Engineer: Which surface of the target, bacterial very short patch repair endonuclease, does this nanobody cover?

Analyst: A patch of loops and neighbouring helices, with exposed aromatic side chains and several lysines. All structures and outcomes here come from a prediction model, and real binding may differ.

Engineer: The target sequence is: MRARRKPMTRSENMARVKSKNTKPEVYLRKLLWHEGLRYRINYKDLSGKPDIYLPGYRTAIFVNGCFWHLHEGCKLSTIPKTNYDFWKEKLEGNAERDKRNYKKLEALGINVVVVWGCEIKEMMKSEETERDFIKKLVNLITAKEQS

The starting nanobody, our first incumbent, is: QVQLVESGGGLVQAGDSLRLSCAASGRTFSDYADGWFRQALGKEREFVAVIEDPVGIAYYTDSVKGRFTISRDNAKNTVYLQMNSLKPEDTAVYYCARIVMFEKDDGDDYEIEDYWGQGTQVTVSS

This is the structural model for those sequences.
């Protein structure tokens, strides 16, 4: 079978524009808006200062870079070998602070959702992946255990 | 094999703006993250800003949020730090760092290394 090259569709062109110029947290907020979800940004009273908070669902969303927050199972969770002690202290410190902040939110009955940079990358490149991820995300937000 | 050269530093007055540039020379690699760090006289080097490829998630230390912006121009292989509303406490030597991922010989393994520039002085007078 021979691979063929075809012109990009309007939808593919718009996805590339989004990935080049749109901040990832803004991209995610637009998707939530289109799903009809109401949120607040920079909700400063919450531990860890989540990027997005949905009061009606008591859900906090963090948009985390895979390197800076040491995404488990991601190839970029490896600590750089040059200046290892410096990076280890910084990156593991970030991850430990994240765990503490998430536990504090959970103790208040707040659902914590993390959206990783690698996931946003795949969403921006594929409308199918975007739809599948948003469906999963909405389910995580709207599903309450024992609700 | 990657050399980073900072530029754009200088002496300015409080309230002024500067834009620092960090140009890479030598071999081109697939980058993953770029950052700016600073070291004031008599203090430890501190984190200022980092931006992660490919989606551009950026982080800032609290004291510069809302005033500094990190950005990347892939066509020029250059990372910028736009510094607005400068304060005397921003006085420091500013270093850029580049986090590079490369593929090992056996194809499925990756290593991550960091490269640093020599620094550019920023001095903010009252």
């Amino acid at each position: 079978m021979r691979a063929r090259r075809k012109p990009m569709t309007r939808s593919e062109n718009m996805a590339r524009v989004k990935s080049k110029n749109t901040k990832p947290e803004v991209y995610l907020r637009k998707l939530l808006w289109h799903e009809g979800l109401r949120y607040r940004i920079n909700y400063k009273d919450l531990s860890g200062k989540p990027d997005i908070y949905l009061p009606g669902y008591r859900t906090a969303i963090f948009v985390n870079g895979c390197f800076w927050h040491l995404h488990e199972g991601c190839k970029l969770s490896t600590i750089p070998k040059t200046n290892y002690d410096f990076w280890k202290e910084k990156l593991e410190g970030n991850a430990e602070r994240d765990k503490r902040n998430y536990k504090k939110l959970e103790a208040l009955g707040i659902n914590v959702v993390v959206v990783w940079g690698c996931e946003i990358k795949e969403m921006m490149k594929s409308e199918e992946t975007e739809r599948d991820f948003i469906k999963k995300l909405v389910n995580l937000i709207t599903a309450k255990e024992q609700s | 094999q990657v050399q980073l050269v900072e530029s754009g530093g200088g002496l300015v007055q409080a309230g002024d703006s500067l834009r620092l540039s960090c140009a890479a020379s030598g071999r081109t690699f697939s980058d993953y993250a770029d950052g700016w760090f600073r070291q004031a006289l008599g203090k430890e080097r501190e984190f200022v800003a980092v931006i992660e490829d490919p989606v551009g998630i950026a982080y800032y230390t609290d004291s510069v949020k809302g005033r500094f912006t990190i950005s990347r121009d892939n066509a020029k292989n250059t990372v910028y730090l736009q510094m607005n509303s400068l304060k005397p406490e921003d006085t420091a030597v500013y270093y850029c760092a580049r986090i590079v991922m490369f593929e090992k010989d056996d194809g499925d393994d990756y290593e991550i290394e960091d490269y640093w520039g020599q620094g550019t002085q920023v001095t903010v007078s009252s």

Numbering runs sequentially along each chain, with no antibody scheme. What happens with the binder replacements V55T, I99L and D114R?

Analyst: Val55 rests on the target's Pro24, Ile120 and Lys121, and Ile99 on its Phe67, Pro80 and Trp87. Asp114 hydrogen-bonds to target Asn83 and Trp87. The design scores far below the incumbent. It has no reliable docked position, so contacts cannot identify the cause.

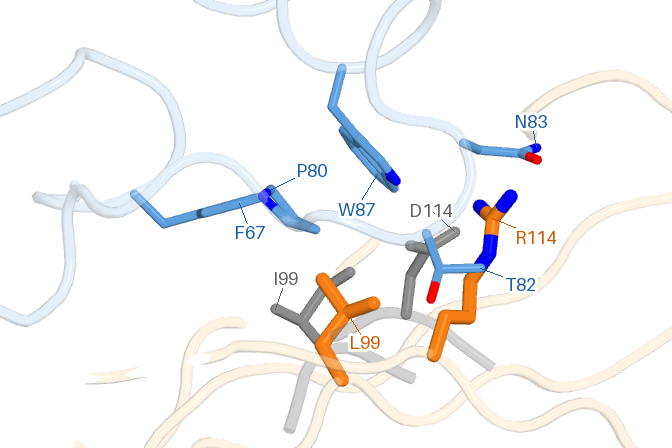
D114R and I99L by target Phe67, Pro80, Asn83 and Trp87, with old side chains gray, new ones orange and target residues blue. Here and below, any dashes link polar atoms that lie close in one sampled model; the text goes by what most predictions agree on, which may be fewer bonds.

Engineer: What about I99L with D114E?

Analyst: These start from the same contacts around target Trp87. Predicted binding is unchanged. Leu99 loses target Pro80, while Glu114 keeps the hydrogen bonds and adds one to the Asn83 backbone. Conserving hydrophobicity and charge probably preserves the fit. The start remains the incumbent.

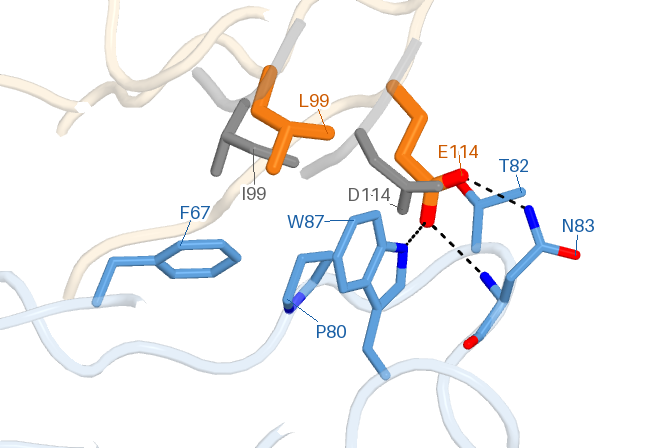
D114E and I99L beside target Phe67, Pro80, Asn83 and Trp87.

Engineer: And D114E with A33N and M101I?

Analyst: Besides Asp114's bonds, this involves Ala33, against target Phe67, and Met101, against target Lys75 and Leu76. The design ranks lower. Ile101 loses Lys75, Glu114 no longer bonds to Asn83, and binder Glu111 loses its salt bridge to target Lys81. The new partners may disturb how the binder's CDR3 loop sits.

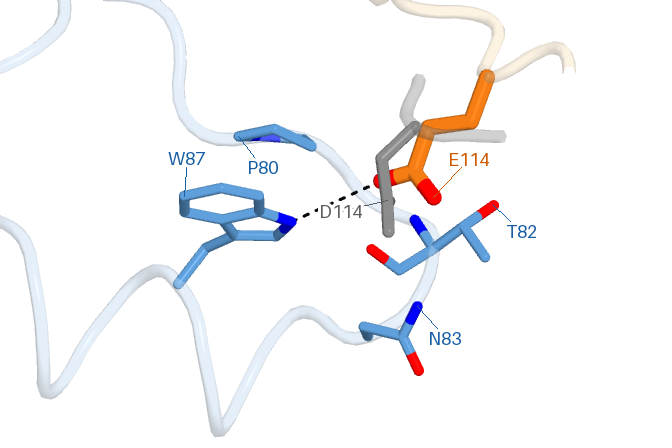
D114E near target Pro80, Thr82, Asn83 and Trp87.

Engineer: How do Y32L and M101N fare?

Analyst: Tyr32 has no lasting target contact, and Met101 lies on the target's Lys75 and Leu76. The design scores level with the incumbent, which stays. Asn101 only grazes Leu76, but Leu32 now meets it, so one hydrophobic contact may substitute for another.

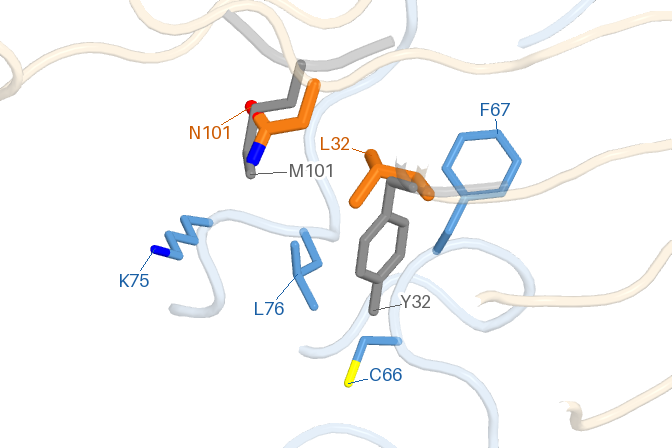
M101N and Y32L near target Phe67, Lys75 and Leu76.

Engineer: What of V50W, M101Y and Y110P?

Analyst: Val50, in CDR2, touches target Trp68. In CDR3, Met101 and Tyr110 both touch target Lys75, and Met101 also Leu76. The set is predicted to stabilize the complex and becomes the incumbent. Trp50 spans the target's Phe67, Trp68 and Trp87, Tyr101 packs against Leu76 and hydrogen-bonds to its backbone, and Pro110 retains Lys75. A broad ring plausibly fills the aromatic patch better than valine, though no replacement can be credited alone.

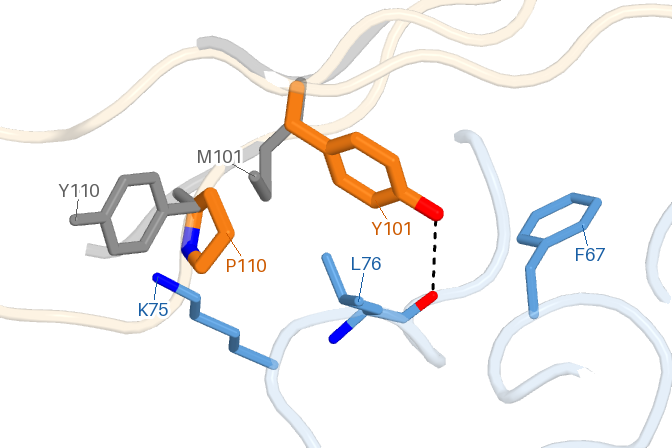
M101Y and Y110P by target Phe67, Lys75 and Leu76.

Engineer: From there, what do D31L, I99V and D114R do?

Analyst: In this incumbent, Asp31 forms a salt bridge with target Lys121, Ile99 touches target Phe67 and Trp87, and Asp114 bonds to Asn83 and Trp87. Predicted binding is sharply reduced. The salt bridge goes, the shorter Val99 loses Trp87, and Arg114 merely brushes Pro80. Arginine's side chain cannot accept hydrogen bonds as a carboxylate does, which may explain part of the drop.

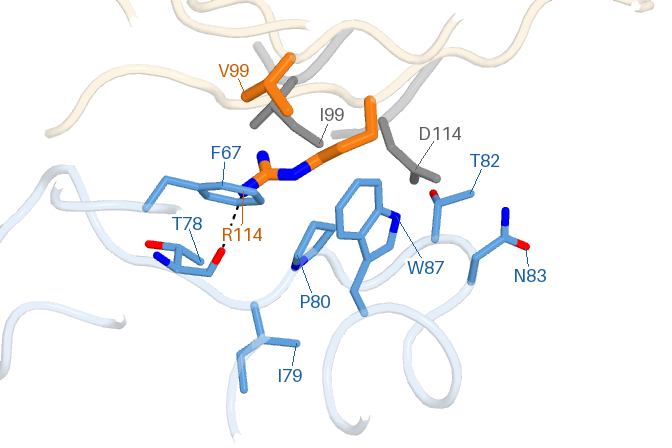
D114R and I99V near target Phe67, Pro80, Asn83 and Trp87.

Engineer: And I57L, E111Y and D114L?

Analyst: Ile57 touches target Pro24, Glu111 now has no stable partner, and Asp114 holds its usual bonds. This design scores below the incumbent. Leu57 adds target Val63, and Tyr111 finds nothing. Leu114 sits against target Thr82 and Trp87, but its side chain cannot hydrogen-bond, a likely cost.

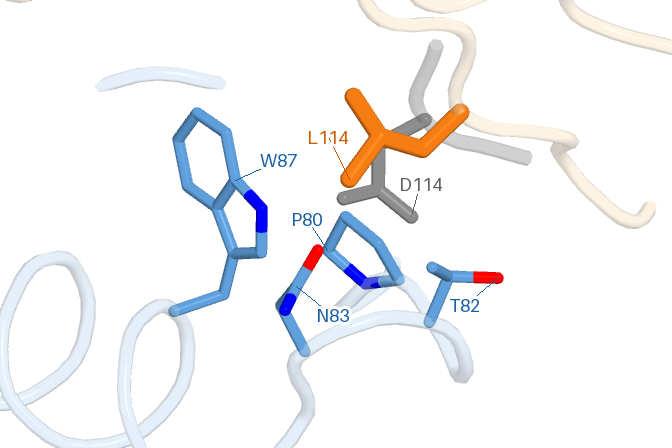
D114L beside target Pro80, Thr82, Asn83 and Trp87.

Engineer: What about I57F with Y59H, both in CDR2?

Analyst: Ile57 lies on target Pro24. Tyr59 packs against the target's Trp68 and His69 and hydrogen-bonds to His69 and the Gly65 backbone. The pair is predicted to destabilize the complex. Phe57 reaches further, to target Val63, Asn64, Gly65 and Gly117, but His59 keeps only Trp68. Histidine is probably too short to stand in for tyrosine's hydroxyl, and the added packing does not appear to compensate.

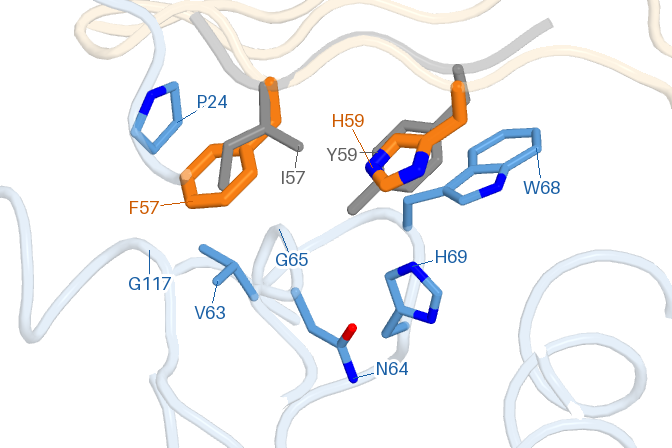
I57F and Y59H among target Pro24, Val63, Gly65, Trp68 and His69.

Engineer: How do D109Q and P110Q compare?

Analyst: Asp109 skims target Lys75, and Pro110 rests against it. The design ranks alongside the incumbent and is not kept. Gln109 has no persistent contact, while Gln110 still meets Lys75. Tyrosine, proline and glutamine all make that contact, suggesting a permissive position.

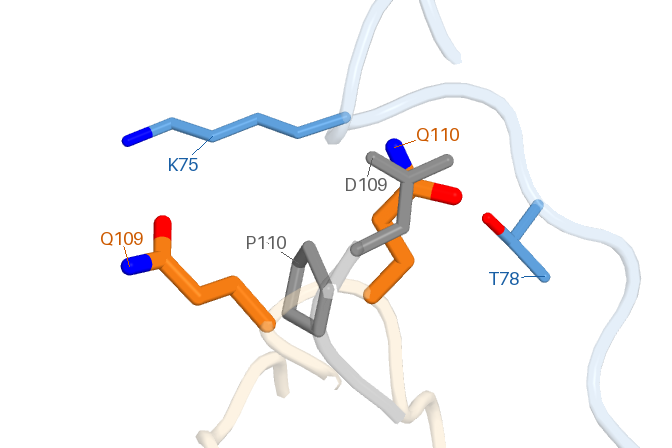
P110Q and D109Q near target Lys75 and Thr78.

Engineer: What happens with D31E, I112V and D114K?

Analyst: Asp31 pairs with target Lys121, Ile112 covers target Thr78 and Pro80, and Asp114 bonds to Asn83 and Trp87. The design ranks much lower. Glu31 keeps the salt bridge and Val112 the packing. Lys114 bonds to Asn83 but no longer to Trp87, and binder Trp116 loses target Phe86 and Trp87. The charge reversal is the likeliest cause, since the tryptophan's ring NH needs an acceptor.

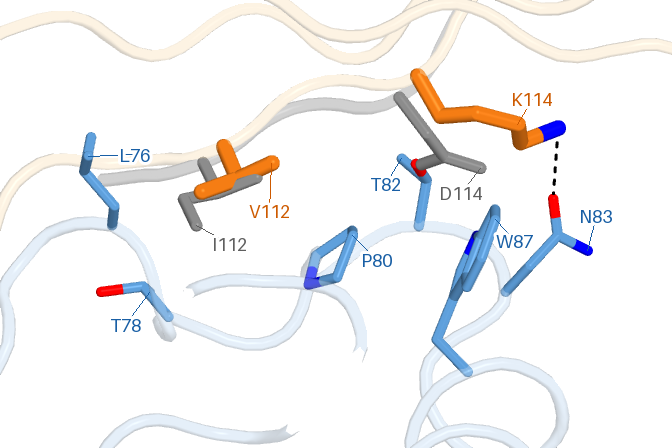
D114K and I112V by target Thr78, Pro80, Asn83 and Trp87.

Engineer: And I99Y with D114L?

Analyst: Both old residues touch target Trp87, Ile99 also meeting Phe67 and Asp114 bonding to Asn83. Predicted binding is reduced. Tyr99 gains Pro80 and a bond to the target's Thr78 backbone but leaves Trp87, and Leu114 makes no hydrogen bonds. The binder's Asp31 salt bridge and Tyr101 bond also vanish, so the larger ring may be displacing its neighbours.

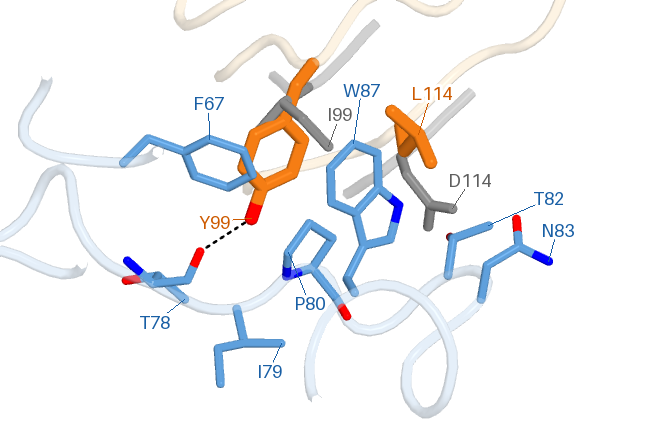
D114L and I99Y near target Phe67, Thr78, Asn83 and Trp87.

Engineer: What about I99L with I112V?

Analyst: Ile99 contacts the target's Phe67 and Trp87, and Ile112 its Thr78 and Pro80. The ranking holds about steady, and the incumbent stays. The binder shifts, with Leu99 adding Pro80 and Val112 gaining a backbone hydrogen bond to target Lys81. Similar aliphatic side chains seem acceptable here, and extra contacts need not bring a gain.

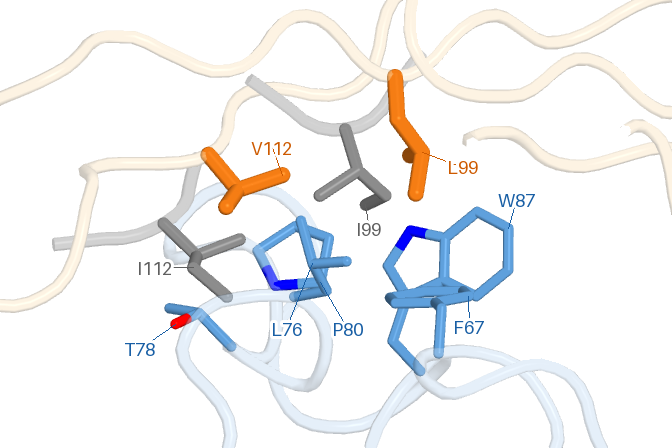
I112V and I99L beside target Phe67, Thr78, Pro80 and Trp87.

Engineer: How do P110V, E113D and D114T fare?

Analyst: Pro110 touches target Lys75, Glu113 has no regular contact, and Asp114 links target Asn83 and Trp87. The incumbent scores above this design. Val110 keeps Lys75, and Asp113 grazes target Thr82. Thr114 bonds to Trp87 but loses Asn83, so a short, neutral hydroxyl seems only a partial substitute for the carboxylate.

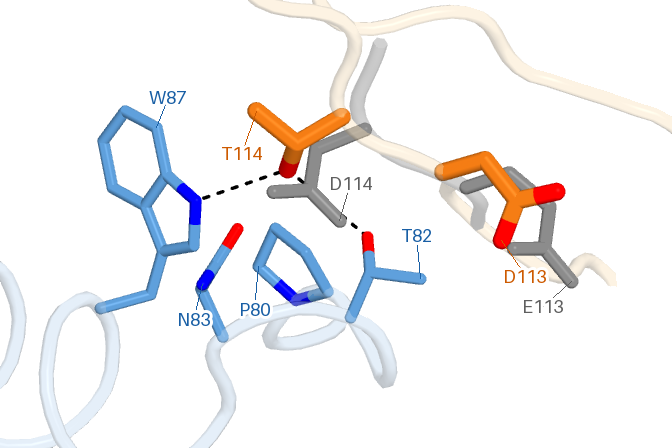
D114T and E113D by target Pro80, Thr82, Asn83 and Trp87.

Engineer: And E52F, Y59H and D114L?

Analyst: Glu52 hydrogen-bonds to the target backbone at Phe67 and Trp68, Tyr59 to Gly65 and His69, and Asp114 to Asn83 and Trp87. These replacements are predicted to destabilize the complex severely. No trustworthy pose emerges, so there are no new contacts to read. Removing polar anchors from both CDR2 and CDR3 is a plausible cause.

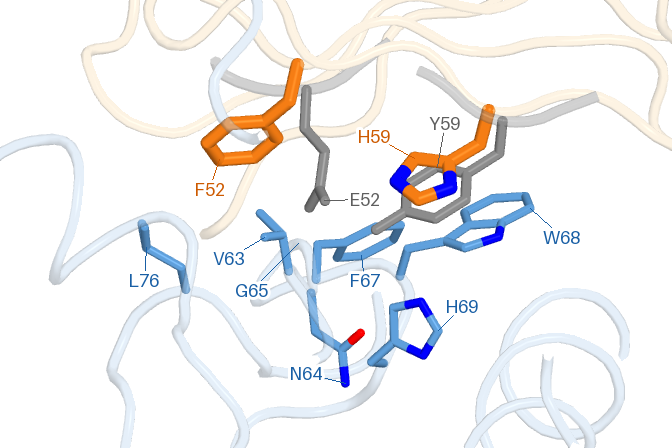
E52F and Y59H, laid onto the earlier design's pose, near target Gly65, Phe67, Trp68 and His69.

Engineer: What do D53S and D114E do?

Analyst: Asp53 has no steady contact, while Asp114 bonds to target Asn83 and Trp87 and packs against Pro80 and Thr82. Predicted binding is improved, making this the incumbent. Ser53 also stays clear of the target. Glu114 keeps the bonds and reaches the Asn83 backbone too, and binder Ile99 regains Pro80. Glutamate's reach may help, but it brought no gain in earlier combinations, so Ser53 or the changed background may matter.

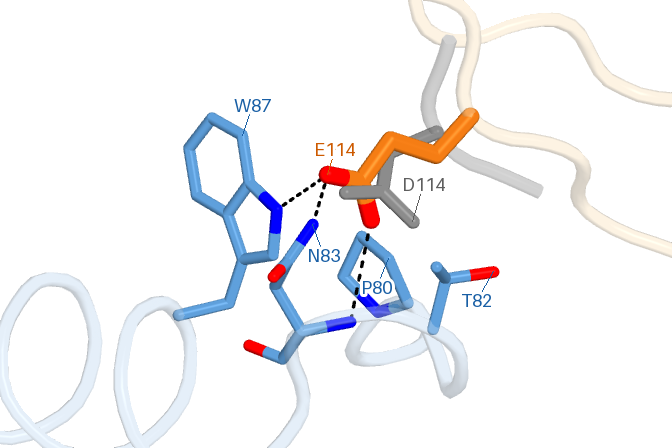
D114E beside target Pro80, Thr82, Asn83 and Trp87.

Engineer: Which design is best overall?

Analyst: That one, which carries V50W, D53S, M101Y, Y110P and D114E and ranks higher than the start, with a confidently predicted interface: QVQLVESGGGLVQAGDSLRLSCAASGRTFSDYADGWFRQALGKEREFVAWIESPVGIAYYTDSVKGRFTISRDNAKNTVYLQMNSLKPEDTAVYYCARIVYFEKDDGDDPEIEEYWGQGTQVTVSS

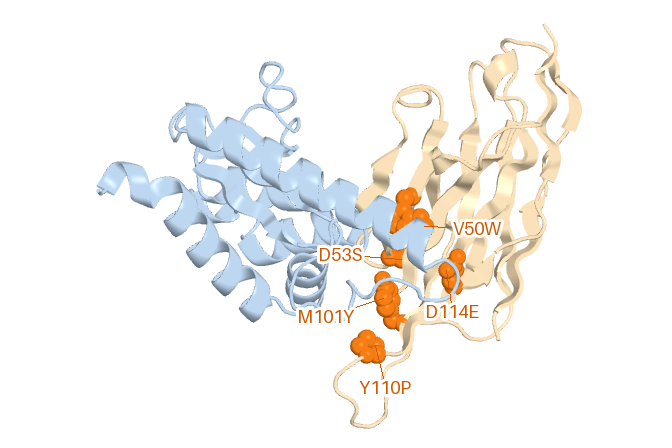
The whole final complex, with the target pale blue, the binder pale orange and side chains that differ from the start as orange spheres.

Engineer: What does this target want from a binder?

Analyst: The predictions favor hydrophobic cover for its Phe67, Trp68, Phe86 and Trp87, supplied by binder Phe37, Phe47, Trp50 and an isoleucine or leucine at 99. Around that, binder Val55 and Ile57 cover target Pro24, Tyr101 meets Leu76, and isoleucine or valine at 112 covers Pro80.

They also favor polar anchors: binder Glu52 against the backbone of target residues 66 to 68, Tyr59 reaching Gly65 and His69, an acid at 31 for Lys121, and a carboxylate at 114 for Asn83 and Trp87. Binder positions 109 and 110 look more forgiving.

They disfavor trading those anchors for extra packing. Every design with leucine, threonine, lysine or arginine at 114 ranks lower, the positively charged ones by far, although each carries other replacements too.